Researcher: What surface does this nanobody cover on bacterial large ribosomal subunit protein bL21?

The target sequence is MSYAIIKTGGKQYRVRQGDRLRVEKLAGDVGAEISLDSVLALGGGADLKLGDGLGLVTAKILAHGRGRKIRIWKSKRRKGYEKRQGHRQSYTEIQITALPA

The starting binder is QVQLVESGGGLVQAGGSLRLSCAASGRGFRIRASGWFRQAPGKEREIVGAIFEKDGDIYYADSVRGRVTISRDYAQNTVYLQMNSLKPEDTAVYYCAADAVPLSDTSHRPPEDLYWGQGTQVTVSS

Structure prediction before any mutation:
């Protein structure tokens, strides 16, 4: 089964066609198809490839949302302040529709 | 062109450590990405991790995350895979691979076939 390693939102994911995953917030309306151009690797088929210029991964946006609130004051950081805004991690759920050829 | 030679494989007990090395030789090339792959008998060759020169990104497969570290010595043209807390499931032939292009090539051409080493056996006994 072919796969790609993609980078989005500063994180890397191993994805295959049909996979559903949550990533850092992406622009676009639910239902839109988007292109992910930070493809780091292709594998799982006859040819393994690494590097730049591997093409695009296409995905369909399934949803946008926010995760559970994160209690950062438990880290006992020297800042000491509790800011509720931005504590929830925004995400976009996508389904991979195609890998590069 | 570019030749890759792995070293450092061997037999270790579970919980042990190994450091694999991949030395690249050749002139007139730059490496855009290097990776470590492994293949156990009857299984597909799988990525263990890779280092990408464009942004300095390092990827680790979930099966090894937290137990391996990839590093690079640019002066020696060598990529390392430090493996700790080895498990019998890590037993495989480990291969080094690289995407390399001529130094004179200033285009961002698509990756070509990877250069591969011959592999080094890692065996983790229980």
């Amino acid at each position: 089964m072919s796969y790609a390693i993609i980078k989005t939102g500063g994180k890397q994911y191993r994805v295959r066609q049909g996979d559903r995953l949550r990533v850092e917030k992406l622009a676009g309306d639910v239902g839109a198809e988007i292109s992910l151009d930070s493809v780091l690797a292709l594998g799982g088929g006859a040819d393994l490839k690494l590097g730049d210029g591997l093409g695009l991964v296409t995905a369909k946006i399934l949803a946008h949302g926010r995760g559970r609130k994160i209690r950062i004051w438990k880290s006992k950081r020297r800042k000491g302040y509790e800011k509720r805004q931005g504590h929830r991690q925004s995400y976009t759920e996508i389904q991979i529709t195609a890998l590069p050829a | 062109q570019v030749q890759l030679v792995e070293s450092g494989g061997g037999l270790v007990q579970a919980g042990g450590s190994l450091r694999l090395s991949c030395a690249a030789s050749g002139r007139g090339f730059r490496i855009r990405a290097s990776g470590w792959f492994r293949q156990a008998p009857g299984k597909e060759r799988e990525i263990v991790g890779a280092i990408f020169e464009k942004d300095g990104d390092i990827y680790y497969a979930d099966s090894v995350r937290g137990r391996v570290t990839i590093s690079r010595d640019y002066a020696q043209n060598t990529v390392y895979l430090q493996m700790n807390s080895l498990k019998p499931e890590d037993t495989a032939v480990y291969y080094c691979a690289a995407d390399a292009v001529p130094l004179s090539d200033t285009s961002h051409r698509p990756p070509e076939d990877l250069y591969w080493g011959q592999g080094t056996q890692v065996t983790v006994s229980s």

Modeller: It covers a strand face bearing target Tyr3, Ile5, Lys7 and Leu40, and a loop from Leu48 to Leu54. Binder CDR2 lies against the strands, while CDR1, CDR3 and the framework meet the loop. Numbering is sequential along each chain. All structures and binding effects here are computed and would need testing at the bench.

Researcher: Does S34F/Y59Q improve binding, or is it a liability?

Modeller: It is a large predicted liability, with no reliable pose. In the starting design, CDR1 Ser34 grazes target Leu50 and CDR2 Tyr59 rests on target Ile5. Crowding at the first site or losing the ring at the second could be responsible.

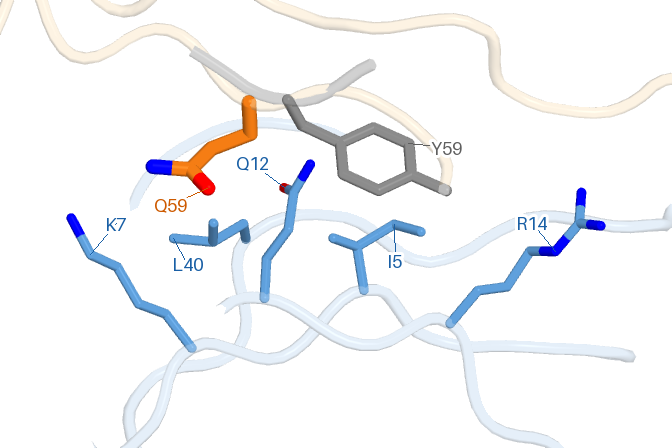
Y59Q near target Ile5, Lys7 and Arg14, with the old side chain gray, the new one orange and target residues blue. In every panel, a dashed line is a polar contact in that particular model; the description keeps to bonds found in a majority of the models.

Researcher: Would you expect S34L/A50E/H108R/L114Q to help the binder engage?

Modeller: No, it should hinder engagement severely, and no convincing pose emerges. CDR3 Leu114 normally lies against target Leu48, Lys49 and Leu50. Glutamine there and glutamate at binder position 50 plausibly make poor neighbours for those leucines.

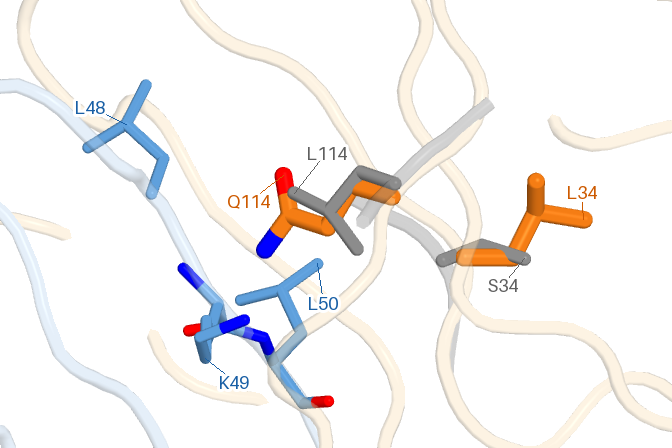
L114Q and S34L, laid onto the earlier pose, near target Leu48, Lys49 and Leu50.

Researcher: After R32K/A33L/S34K/A50V, how well does it bind?

Modeller: Probably less well. Binder Lys34 and Val50 press on target Leu50, but the pose shifts, and binder Leu33 and Phe52 lose that residue. The added bulk may displace existing packing.

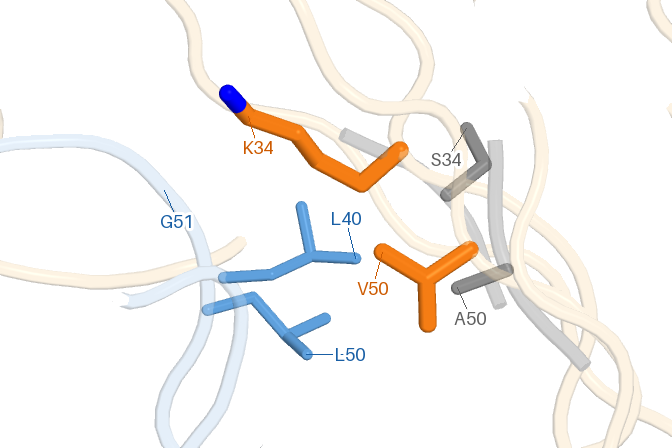
S34K and A50V near target Leu40, Leu50 and Gly51.

Researcher: Is S34D/Y59F/R109H/L114I an improvement or a liability?

Modeller: A predicted liability. Binder Phe59 extends from target Ile5 to Gln12 and Arg14, but Ile114 gives up target Lys49, while Asp34 and Phe52 lose target Leu50. A carboxylate may sit badly near that leucine.

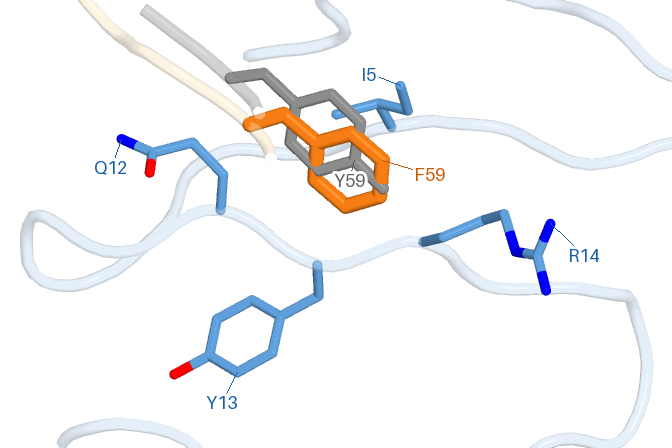
Y59F near target Ile5, Gln12 and Arg14.

Researcher: Should A97W/P110I/E112Y/L114M, all in CDR3, help engagement?

Modeller: No, it should hinder it greatly. Binder Ala97, Pro110 and Glu112 only skim the target loop, and larger replacements may not fit. Without a dependable pose, the cause stays open.

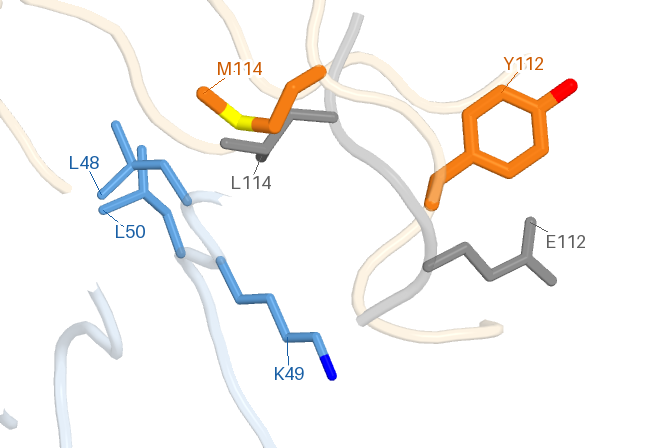
L114M and E112Y near target Leu48, Lys49 and Leu50.

Researcher: How well does it bind after S34V/F52L/D55T/P111R?

Modeller: Probably less well. Binder Leu52 keeps target Leu40 but misses Leu50, which the longer phenylalanine reaches. Binder Thr55 loses aspartate's salt bridge to target Lys7, and Arg111 leaves the loop that proline touches.

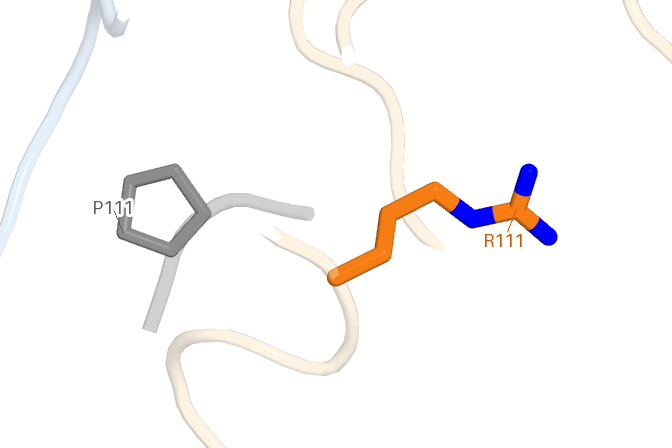
P111R, with the old binder laid onto the new pose and no target residue close enough to draw.

Researcher: Does A33S/L114V improve binding or hurt it?

Modeller: It is predicted to improve binding and becomes the current lead. Binder Ser33 stays against target Leu50. Val114 releases target Lys49, keeps both leucines and adds a backbone-to-backbone hydrogen bond with Leu48. Binder Phe52 also gains target Ile5 and Ala41. The shorter valine may let the backbones approach, though neither substitution is isolated.

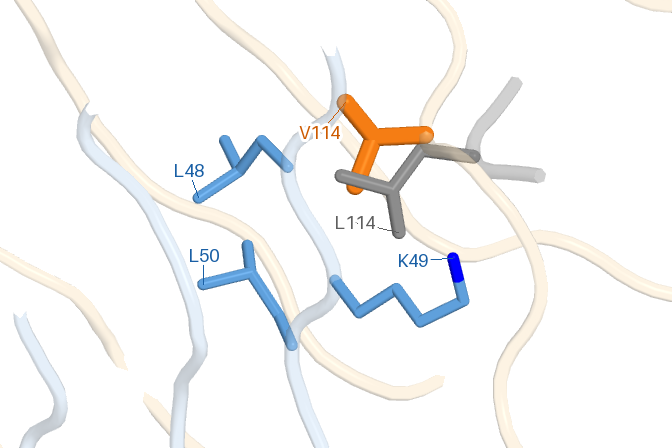
L114V near target Leu48, Lys49 and Leu50.

Researcher: Would you expect D57E/V114L to help?

Modeller: No, it should hinder engagement. In CDR2, Glu57 keeps the salt bridge to target Lys7 and adds a hydrogen bond to Gln12. However, binder Leu114 loses the backbone bond to target Leu48, and binder Lys54 and Asp55 lose their salt bridges to target Asp52 and Lys7. Those losses may outweigh the gain.

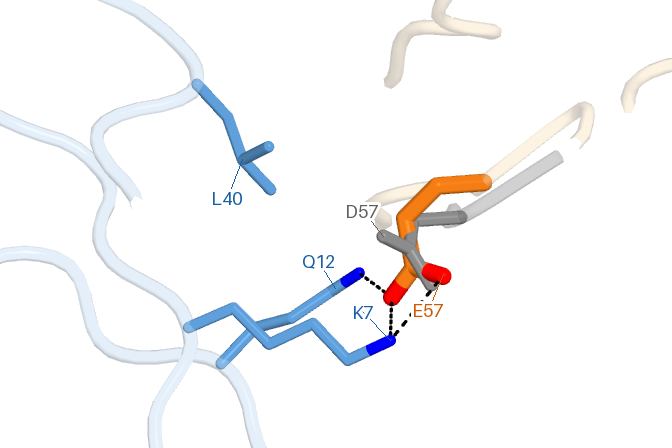
D57E near target Lys7, Gln12 and Leu40.

Researcher: After S33N/D55Y/P111A/V114Y, how well does it bind?

Modeller: Probably better, so this becomes the current lead. Binder Tyr114 trades the Leu48 contacts for packing on target Lys49 and a hydrogen bond to the backbone of Leu50, which it still touches. Tyrosine suits such a spot, offering both a flat ring and a polar group. Binder Asn33 stays on target Leu50, while Tyr55 and Ala111 make no lasting contact. Binder Pro110 settles on target Asp52 and Gly53, and a likely repulsion between binder Asp113 and target Asp47 disappears. No single substitution can take the credit.

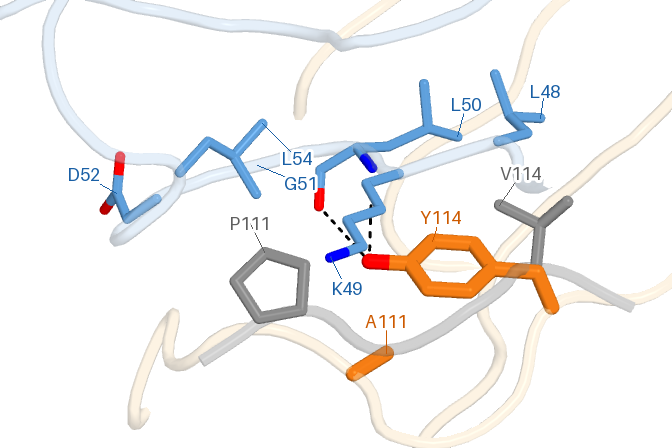
V114Y and P111A near target Leu48, Lys49, Leu50 and Asp52.

Researcher: Is N33A/L103E/H108S/Y114L a gain or a liability?

Modeller: A predicted liability. Binder Leu114 packs against target Leu48 and Leu50 but loses Lys49 and the hydrogen bond, and CDR2 loses target Leu40 contact through Asp57. Glu103 and Ser108 stay clear of the target. Hydrophobic packing alone may not replace tyrosine.

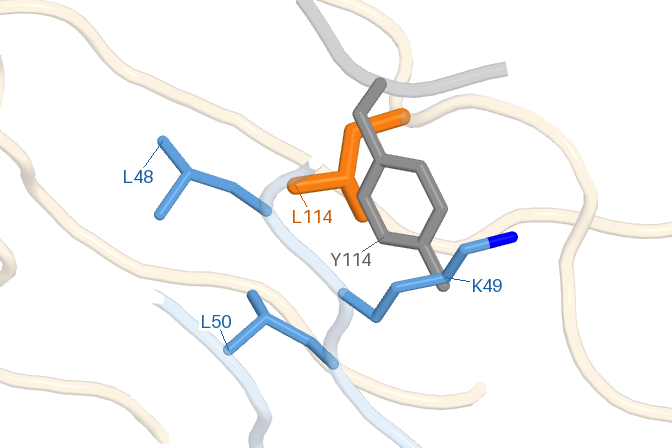
Y114L near target Leu48, Lys49 and Leu50.

Researcher: Should N33A/E53R/H108S/Y114L help engagement?

Modeller: No, it should hinder it. Binder Arg53 finds no partner, and Ala111 gains a backbone bond to target Asp52, but the tyrosine's contacts change as before. The repeat casts suspicion on the shared substitutions without separating them.

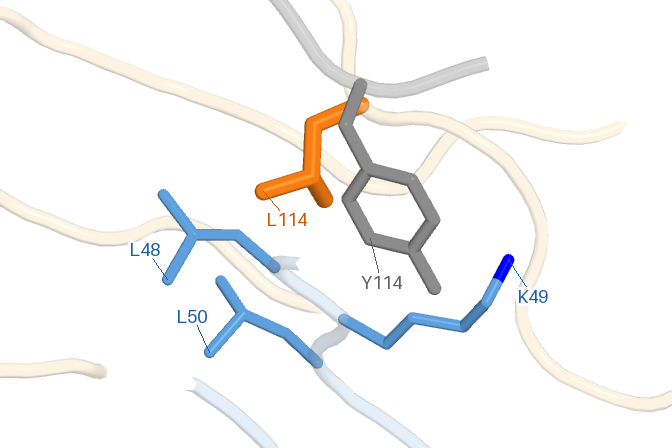
Y114L beside target Leu48, Lys49 and Leu50.

Researcher: How well does it bind after N33A/Y55D/G56D/H108R?

Modeller: Probably far less well, with no trustworthy pose. Of these binder residues, only Asn33 sits firmly on the target, at Leu50, so contacts explain little. Losing Gly56 might strain the CDR2 turn.

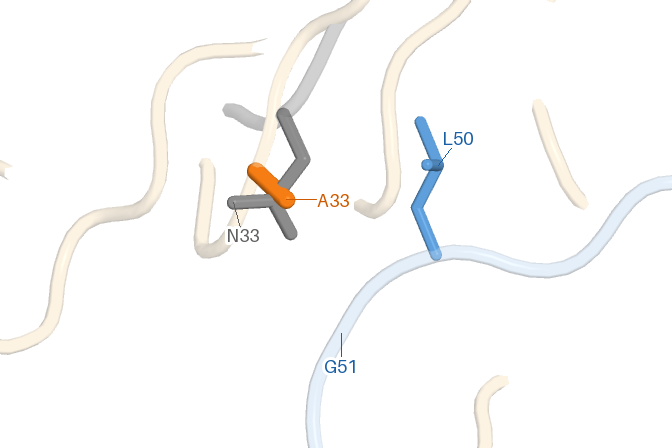
N33A near target Leu50 and Gly51.

Researcher: Does I58N/D99N improve binding, or is it a liability?

Modeller: It is a predicted liability. CDR3 Asn99 gains a hydrogen bond to the target Leu50 backbone, and Asn58, like isoleucine, only brushes target Gln12. Meanwhile binder Phe52 loses target Ala41 and Leu50. The new bond seemingly fails to repay the lost packing.

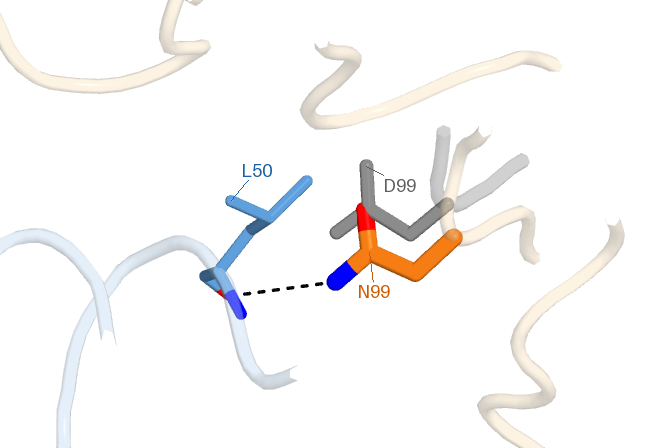
D99N near target Leu50.

Researcher: Would you expect F52L/D99K/P110K/Y114E to help?

Modeller: No, it should hinder engagement badly, and no reliable pose remains. Binder Phe52, Pro110 and Tyr114 all pack against the target in the current lead, and new charges near target Leu50 probably substitute poorly.

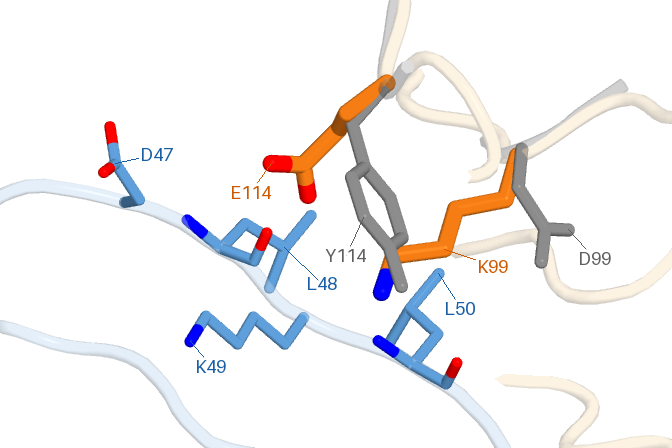
Y114E and D99K, laid onto the earlier pose, near target Asp47, Lys49 and Leu50.

Researcher: After I58T/Y59I/D99S/P110L, how well does it bind?

Modeller: Probably much less well, again without a credible pose. Binder Tyr59 spans target Ile5, Gln12 and Arg14 in the current lead, which isoleucine may be too short to do. Replacing Pro110 could also loosen CDR3.

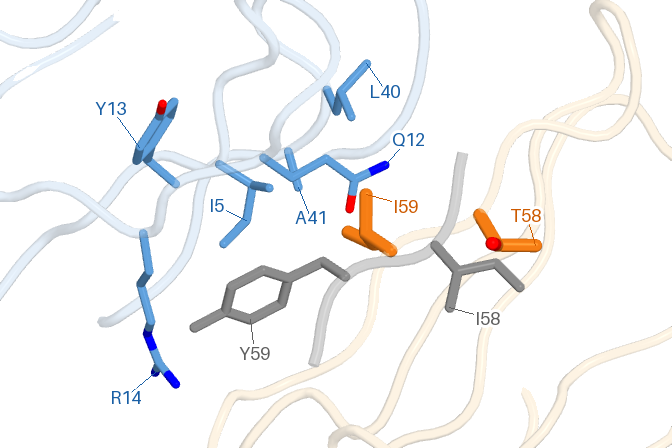
Y59I and I58T near target Ile5, Gln12 and Arg14.

Researcher: Is F52L/Y59D/D99N/Y114H an improvement or a liability?

Modeller: A large predicted liability. The pose moves: binder Leu52 loses target Ala41 and Leu50, Asp59 holds only target Gln12, and His114 only target Lys49. Binder Asp57 loses its salt bridge to target Lys7. Asn99 again bonds to the target Leu50 backbone, apparently too little compensation.

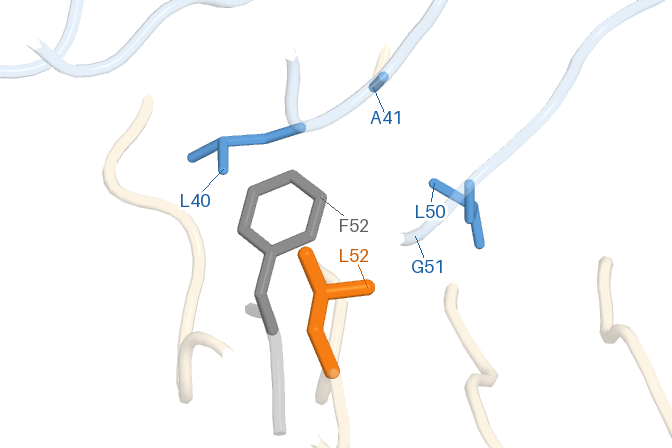
F52L near target Leu40, Ala41 and Leu50.

Researcher: Should S34I/F52L/Y59H/Y114H help engagement?

Modeller: No, it should hinder it greatly, with no clear pose. The binder's aromatics at 52, 59 and 114 all shrink, plausibly uncovering both the target's strands and its loop.

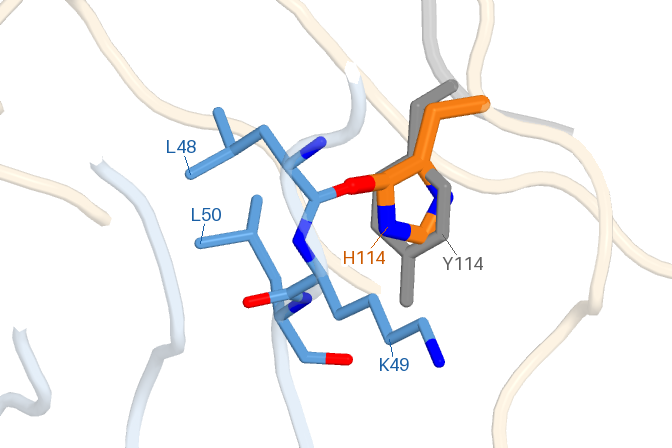
Y114H near target Leu48, Lys49 and Leu50.

Researcher: How well does it bind after Y55W/I58L/A97S/P110Y?

Modeller: Probably far less well. Yet binder Trp55 gains target Leu40, and Tyr110 reaches target Lys49 and Leu54 and bonds backbone to backbone with Asp52. Binder Ile47 loses target Tyr3 and Tyr59 loses Gln12, but these contacts hardly explain so large a drop.

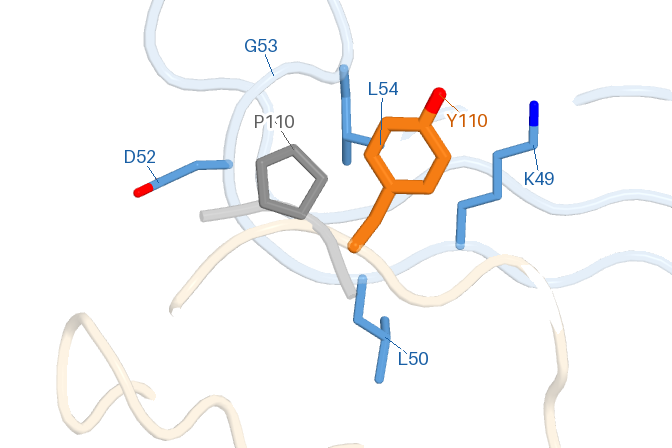
P110Y near target Lys49, Asp52, Gly53 and Leu54.

Researcher: Does F52T/Y114W improve binding or hurt it?

Modeller: It is predicted to hurt greatly, leaving no dependable pose. Threonine is probably too small to bridge target Leu40 and Leu50, and tryptophan may not fit where tyrosine does.

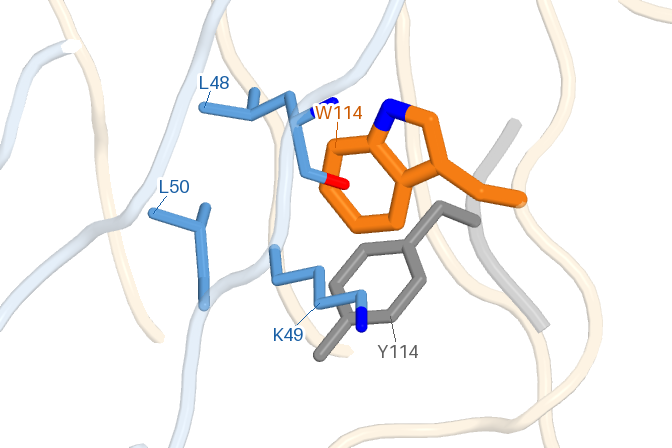
Y114W near target Leu48, Lys49 and Leu50.

Researcher: Which design comes out best?

Modeller: The current lead, carrying A33N/D55Y/P111A/L114Y relative to the start. Its predicted binding is far better, though the modelled interface is only moderately certain.

Its sequence is QVQLVESGGGLVQAGGSLRLSCAASGRGFRIRNSGWFRQAPGKEREIVGAIFEKYGDIYYADSVRGRVTISRDYAQNTVYLQMNSLKPEDTAVYYCAADAVPLSDTSHRPAEDYYWGQGTQVTVSS

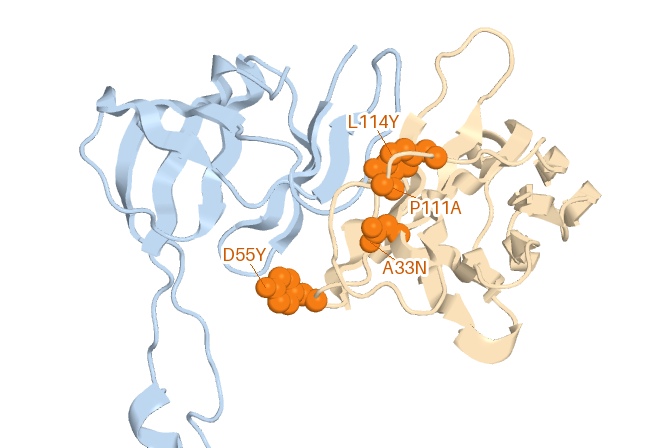
The whole final complex, with the target pale blue, the binder pale orange and side chains that differ from the start as orange spheres.

Researcher: What does this target want from a binder?

Modeller: The predictions favor aromatic cover with a few polar anchors. Binder Phe52 bridges target Leu40, Ala41 and Leu50, Tyr59 covers Ile5, Gln12 and Arg14, and Tyr114 packs and hydrogen-bonds at the loop, beside binder Asn33 and Pro110. Hydrophobic framework residues complete the patch, with Phe37 and Trp116 on target Leu48 and Ile47 on Tyr3 and Ile5. Binder Asp57 and Lys54 supply opposite charges to target Lys7 and Asp52.

The predictions disfavor shrinking those aromatics, enlarging binder Ser34, replacing Pro110 or adding charge beside target Leu50. Because substitutions come in groups, each warning is an inference. Extra contacts also repeatedly accompany worse predictions when existing packing is lost.